# An antibody Fv against the molybdopterin synthase catalytic subunit

The Fv covered a mixed surface on the molybdopterin synthase catalytic subunit from Campylobacterales: the face of one helix, the end of another, and the strands and loops beside them. The structures and binding effects described here were computed rather than measured, and may be mistaken.

Target: MLKIIQGALDTRELLKAYQEEACAKNFGAFCVFVGIVRKEDNIQGLSFDIYEALLKTWFEKWHHKAKDLGVVLKMAHSLGDVLIGQSSFLCVSMGKNRKNALELYENFIEDFKHNAPIWKYDLIHNKRIYAKERSHPLKGSGLLA

Starting Fv: VH: QVQLQESGPGLVKPSETLSLTCTVSGFILSRIFVHWVRQAPGKGLEWLGVINTGGFTDYNTPFTSRLTISVDTSKNQFSLKLSSVTAADTAVYYCARMDGIALRHWGQGTLVTVSS VL: EIVLTQSPDFQSVTPKEKVTITCRASQSISNSLHWYQQKPDQSPKLLIKHASILVSGIPSRFSGSGSGTDFTLTINSLEAEDAATYYCQQTEEFPTTFGQGTKLEIK

Predicted complex (target, then binder):
């Protein structure tokens, strides 16, 4: 299941629900990744734009791949502003087979990092600023370009 | 400057496979999504599909059995193959790059005519 | 799939007039609607993104408004170079879809 949430994630609530599902399914592997907005000079946080329709299609292909390996994949991502110390991303890879859950987890996070249709901006003085050094695969790429 | 350029044969026989290449000037970077859109003469725009640099693809429903979109990152090239073509596939074919969500950068388009 | 219906299909207009083009979606698309201009024998050009955000380098006479199902593209003082076909596009759901187009000609 993919969730797109306005603002910061409540990771405690999300993880509680996902762990209850794992227990109900008698899963023994539960791999968690949490993206936390770090303090950096001159920023208040990050802000995210998401191509929701494309993200859903991208995630469904991963979700299907996971299911073929007996793995349940969960993802939540923030839309809009997320302040320093708050969480913007959560994924869970869970299943009976530890090896498959770990392999899915690693591959999914790597693909998310490089290929998901999510763009991030520095939040400075309540304005979104495209970070030249951090979000800069091509000049003018990203939502602000 | 980001530029896209479509290339391929202008004439394709019915029942054969239409093959096109979109060359992207510049760098291969994460989160690059290229869309293919076509326009029959005198008609509107029709979305065909999308690909990213990691090889993820999604196709418009009528084309799922005939359409293949691929990428060769070593050549900065995105390719389209449409099998079993008919006269209804005669169109100008565009590749376009997302900049964010909207299609900011378009190629010049290439006309493909399906005729005996 | 989401159908976008533009109105009018065709409009003959006088320079310096205000022109309004509408796009209606078959279901709510929030603000996930974008406007393109296509001149004869040219590729489409992005004008407006997210219903109302003017793209850098596009003249300020162009503006967009609307949310949900009803959207409007406005040209406040038409110039001769604005003779073109205009398309709306929704990106709320896949497959992404375009309106049928609105052709503007100069009287």

Numbering is sequential along each chain, with no antibody scheme. Binder residues are marked heavy or light, and all others are the target's.

At the start, heavy F56 lay along the helix face at L54, T57, W58 and K61, while heavy F33 bridged L54 and P117. Heavy R31 and heavy N52 hydrogen-bonded to backbone around the second helix's end, and both CDR3 loops met at Y51. Each mutant was built on and compared with the baseline, the best design up to that point.

## Around Y51 and L54

With light F94->L, predicted affinity increased greatly. The phenylalanine had touched Y51, A53 and L54; leucine kept the latter two, and the pose shifted so that heavy I101 reached I50. The smaller side chain probably let the Fv settle more comfortably against the helix. This mutant became the baseline.

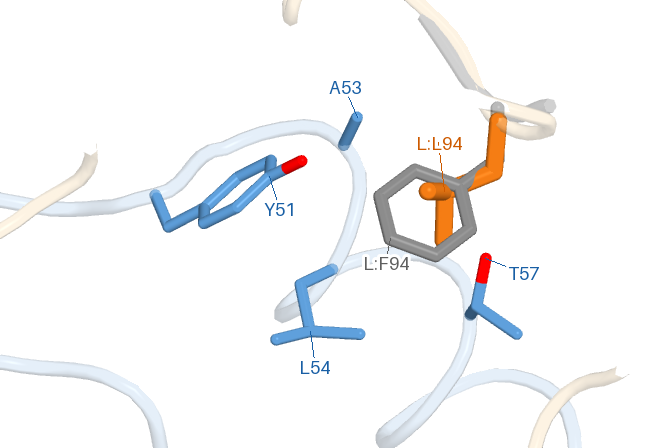
Light F94->L beside Y51, A53, L54 and T57, with the old side chain gray, the new one orange and target residues blue. In every panel, a dashed line is a polar contact in that particular model; some don't hold up in repeat predictions, and the text doesn't count them.

Heavy F27->L with heavy F33->L was inferior by the score. Heavy position 27 lost L144, and heavy position 33 traded L54, N115, A116 and P117 for W119. In the shifted pose, heavy R31 also lost hydrogen bonds to the A116 and I118 backbone. Either missing ring could have been responsible.

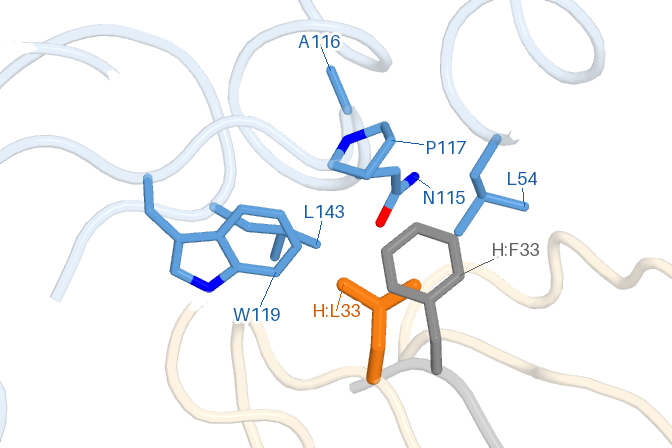
Heavy F33->L among L54, N115, A116, P117 and W119.

Heavy I101->W decreased predicted affinity. Tryptophan kept I50 and Y51, reached D49 and hydrogen-bonded to the I50 backbone, so the contacts alone did not explain the loss. The pose moved, perhaps to accommodate the bulky indole.

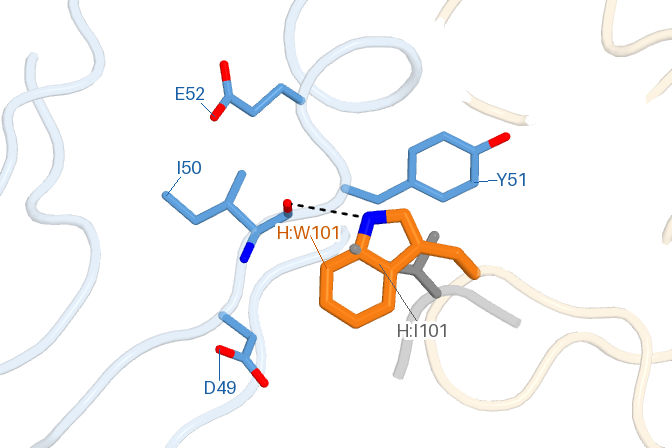
Heavy I101->W beside D49, I50 and Y51.

## W119 and its neighbours

The mutant combining heavy D58->A and heavy G100->V was superior by the score. Valine rested against W119, which glycine had only grazed, while alanine gave up the aspartate's packing on T57. As the pose adjusted, heavy V50 met L54 and heavy N52 gained a hydrogen bond to N115, although heavy F33 left N115 and A116. Covering the indole plausibly helped, but so might removing a charge from the interface. Both substitutions were carried forward.

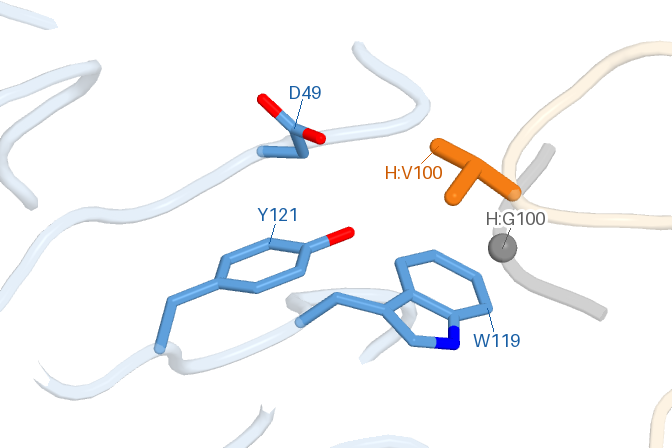
Heavy G100->V with D49, W119 and Y121.

Pairing heavy R31->S with heavy F33->R decreased predicted affinity sharply. Heavy position 31 made only glancing contact before and after. The new arginine kept P117 and W119 and hydrogen-bonded to the N115 and A116 backbone, but lost L54 as the pose shifted. Those bonds may not have repaid the cost of placing a charge among nonpolar residues.

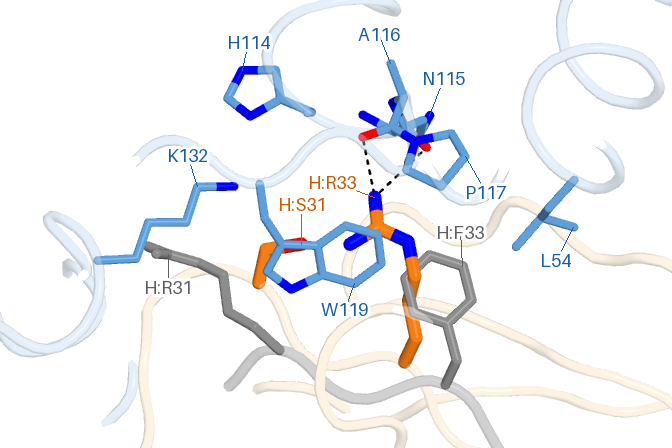
Heavy R31->S and heavy F33->R with L54, H114, N115, A116, P117 and W119.

## The CDR-L3 edge and the P117 patch

Light E93->I left predicted affinity essentially unchanged, and the baseline stood. Both side chains merely brushed A53, and a new contact between heavy I28 and L138 brought no evident benefit.

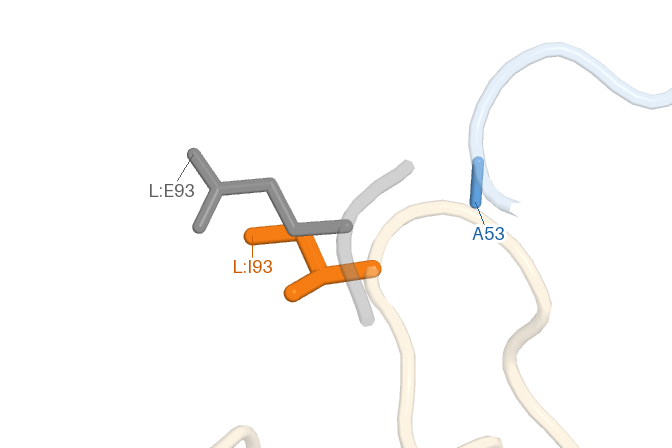
Light E93->I near A53.

The heavy F33->M mutant was inferior by the score. Methionine touched L54, P117 and W119 just as phenylalanine had, so the contacts offered no explanation. A flat, rigid ring may fit against proline and tryptophan better than a flexible chain does.

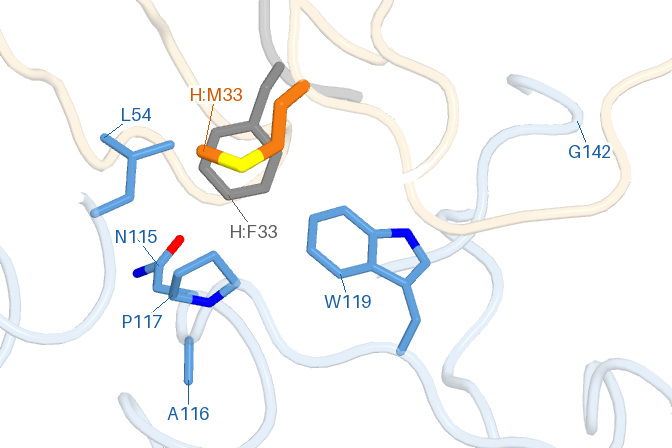
Heavy F33->M among L54, P117 and W119.

Light E92->Y came out about level with the baseline and was not kept. Tyrosine, like glutamate, scarcely reached A53, suggesting that this position lay too far out to matter much. Elsewhere, heavy L29 picked up L143.

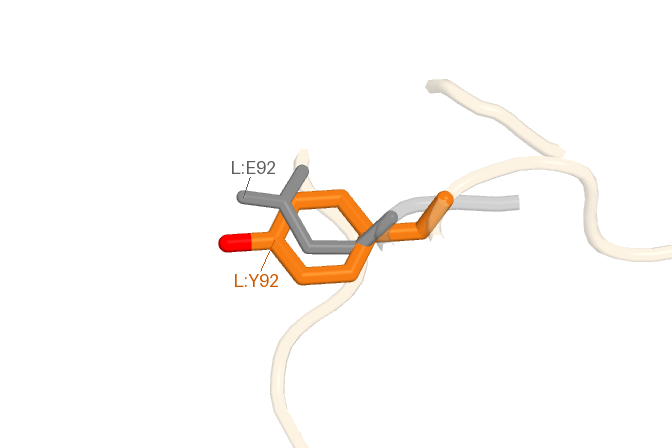
Light E92->Y, with no target residue near enough to draw.

Predicted affinity decreased with heavy F33->L alone. Leucine held L54 and W119 but lost P117, and heavy M98 came away from W119. As with methionine, hydrophobicity seemed insufficient without the ring's shape.

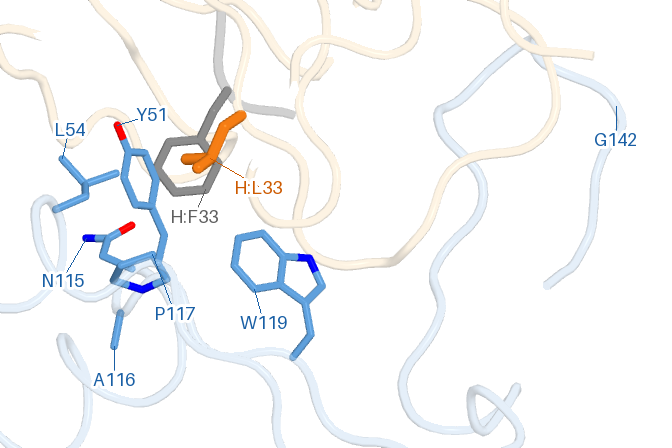
Heavy F33->L with Y51, L54, P117 and W119.

Heavy F33->R together with heavy T57->I was far inferior by the score. Heavy position 57 kept its hydrogen bond to K61, which used the binder's backbone. Arginine again bonded to the N115 and A116 backbone, now losing both L54 and W119, and the pose and nearby hydrogen bonds rearranged. It was never tested alone, but its presence in two large losses made it the likelier cause.

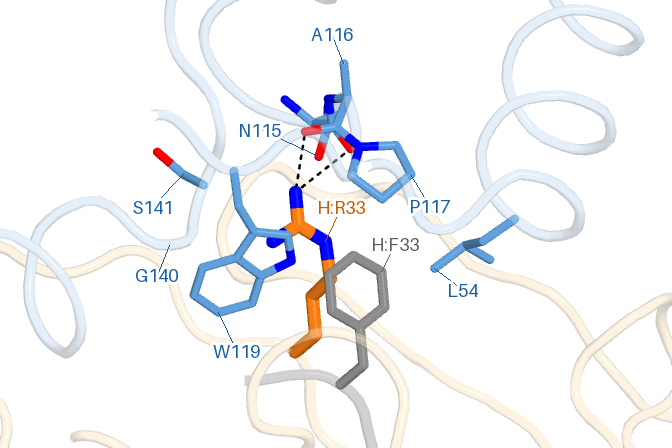
Heavy F33->R with L54, N115, A116, P117 and W119.

## CDR-H2 against the helix face and N115

Heavy F56->I brought a large decrease in predicted affinity. The ring had spanned L54, T57, W58, K61 and N115, whereas isoleucine reached only W58. A short, branched side chain apparently could not bridge the two helices.

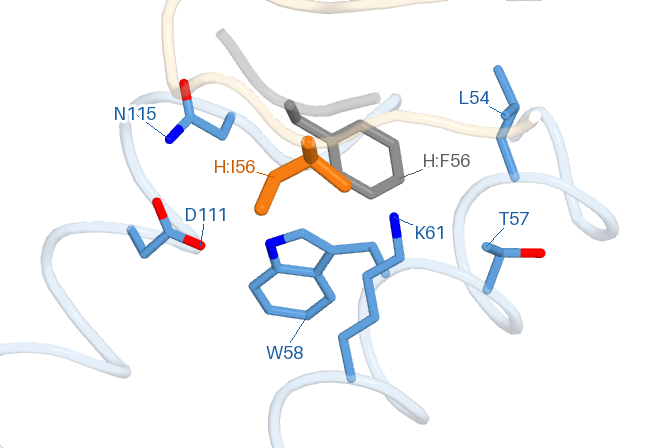
Heavy F56->I with L54, T57, W58, K61 and N115.

Combining heavy N52->E with heavy F56->Y gave a mutant far inferior by the score. It could not be placed reliably on the target, so its contacts were unknown. A longer, charged glutamate might have disrupted the asparagine's hydrogen bonds to N115, or the tyrosine hydroxyl might have crowded the helix face.

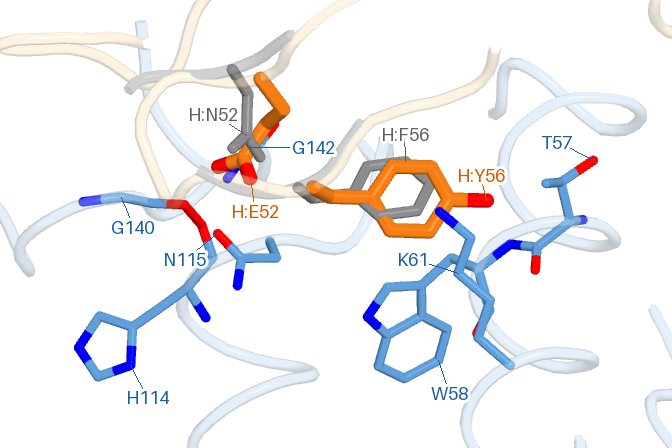
Heavy N52->E and heavy F56->Y laid onto the baseline's pose, near T57, W58, K61 and N115.

With heavy G54->I, predicted affinity decreased steeply. Isoleucine pressed against N115, which glycine had hardly touched. The added contact may have amounted to crowding, or the loop may have needed backbone angles that glycine adopts most easily.

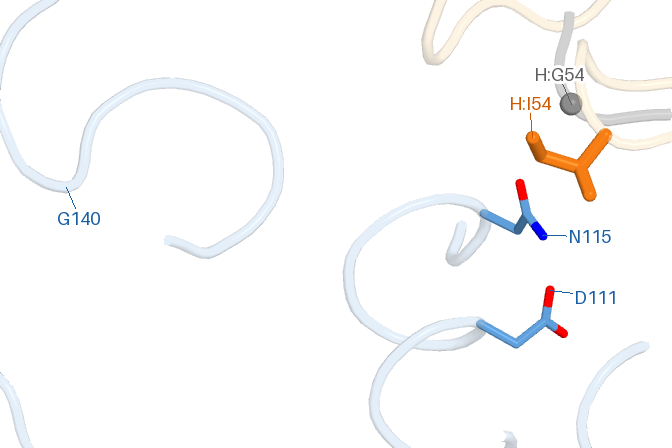
Heavy G54->I near D111, N115 and G140.

Heavy G54->V was inferior by the score, though less severely. Valine also lay against N115, while heavy N52 lost a hydrogen bond to that residue and heavy V50 left L54. New contacts with L144 and A116 did not compensate. The milder penalty for the smaller side chain was consistent with limited room.

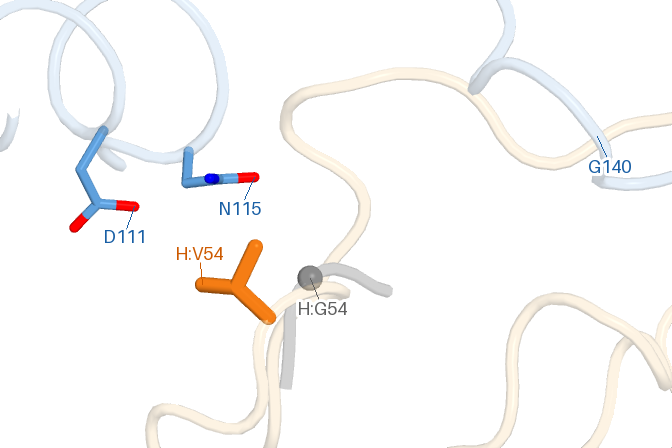
Heavy G54->V near D111, N115 and G140.

## CDR-H1 and the CDR3 loops

Heavy I28->L with light L94->Y greatly decreased predicted affinity, and no trustworthy pose emerged. In the baseline, heavy I28 only skimmed A145, whereas light L94 sat against A53, L54 and T57. Tyrosine was the stronger suspect, since phenylalanine had also fared worse than leucine there, but the substitutions were not separated.

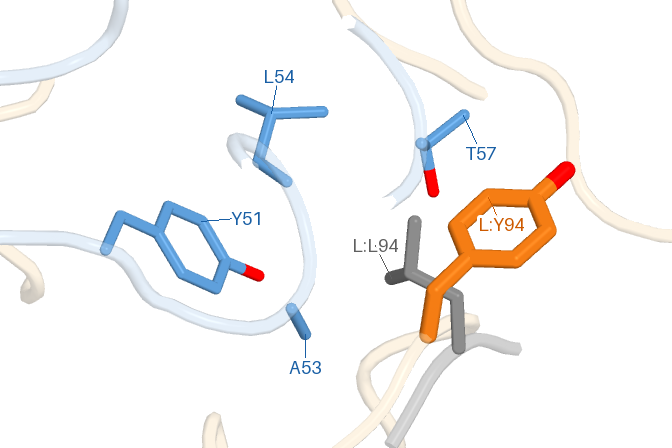
Light L94->Y with Y51, A53, L54 and T57.

Heavy R31->N with heavy I101->L made no appreciable difference to the score, so the baseline remained. Asparagine replaced faint contacts at H136 and L138 with a hydrogen bond to the H114 backbone, and leucine retained Y51. The pose shifted and heavy N52 lost its bond to the N115 backbone, so gain and loss may have cancelled.

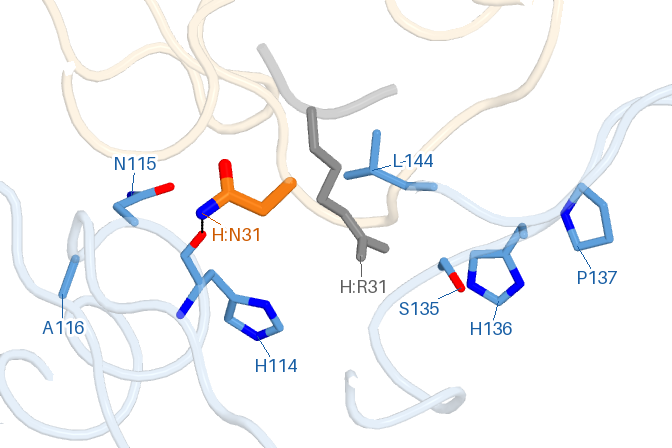
Heavy R31->N near H114, N115 and H136.

## The interface as a whole

The best design carried light F94->L, heavy D58->A and heavy G100->V. It was far superior to the start by the score, with a confidently predicted interface.

Final Fv: VH: QVQLQESGPGLVKPSETLSLTCTVSGFILSRIFVHWVRQAPGKGLEWLGVINTGGFTAYNTPFTSRLTISVDTSKNQFSLKLSSVTAADTAVYYCARMDVIALRHWGQGTLVTVSS VL: EIVLTQSPDFQSVTPKEKVTITCRASQSISNSLHWYQQKPDQSPKLLIKHASILVSGIPSRFSGSGSGTDFTLTINSLEAEDAATYYCQQTEELPTTFGQGTKLEIK

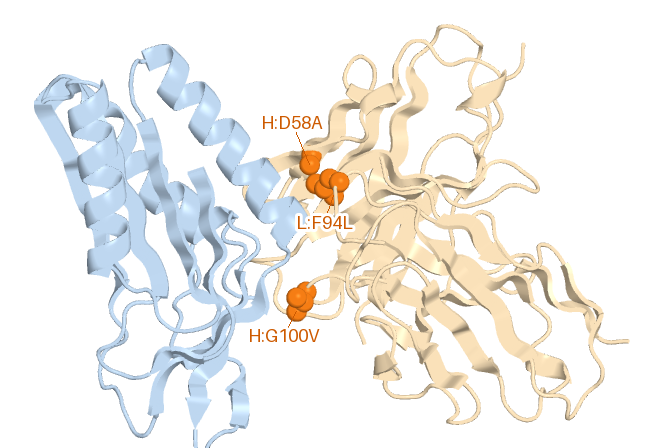
The final complex, with the target pale blue, the binder pale orange and side chains that differ from the start as orange spheres.

The predictions favored a largely nonpolar interface built on two phenylalanines: heavy F33 against L54, P117 and W119, and heavy F56 across the helix face. They preferred leucine to an aromatic ring at light position 94, and a medium aliphatic residue to tryptophan at heavy position 101, beside Y51. Heavy V100 on W119 and heavy A58 were favored as a pair. At N115, the best models kept a hydrogen-bonding asparagine at heavy position 52 and glycine at heavy position 54. The changes to avoid were replacing either phenylalanine with an aliphatic residue, adding bulk at that glycine and, probably, putting a charge at heavy position 33. Substitutions at light positions 92 and 93 offered no predicted gain.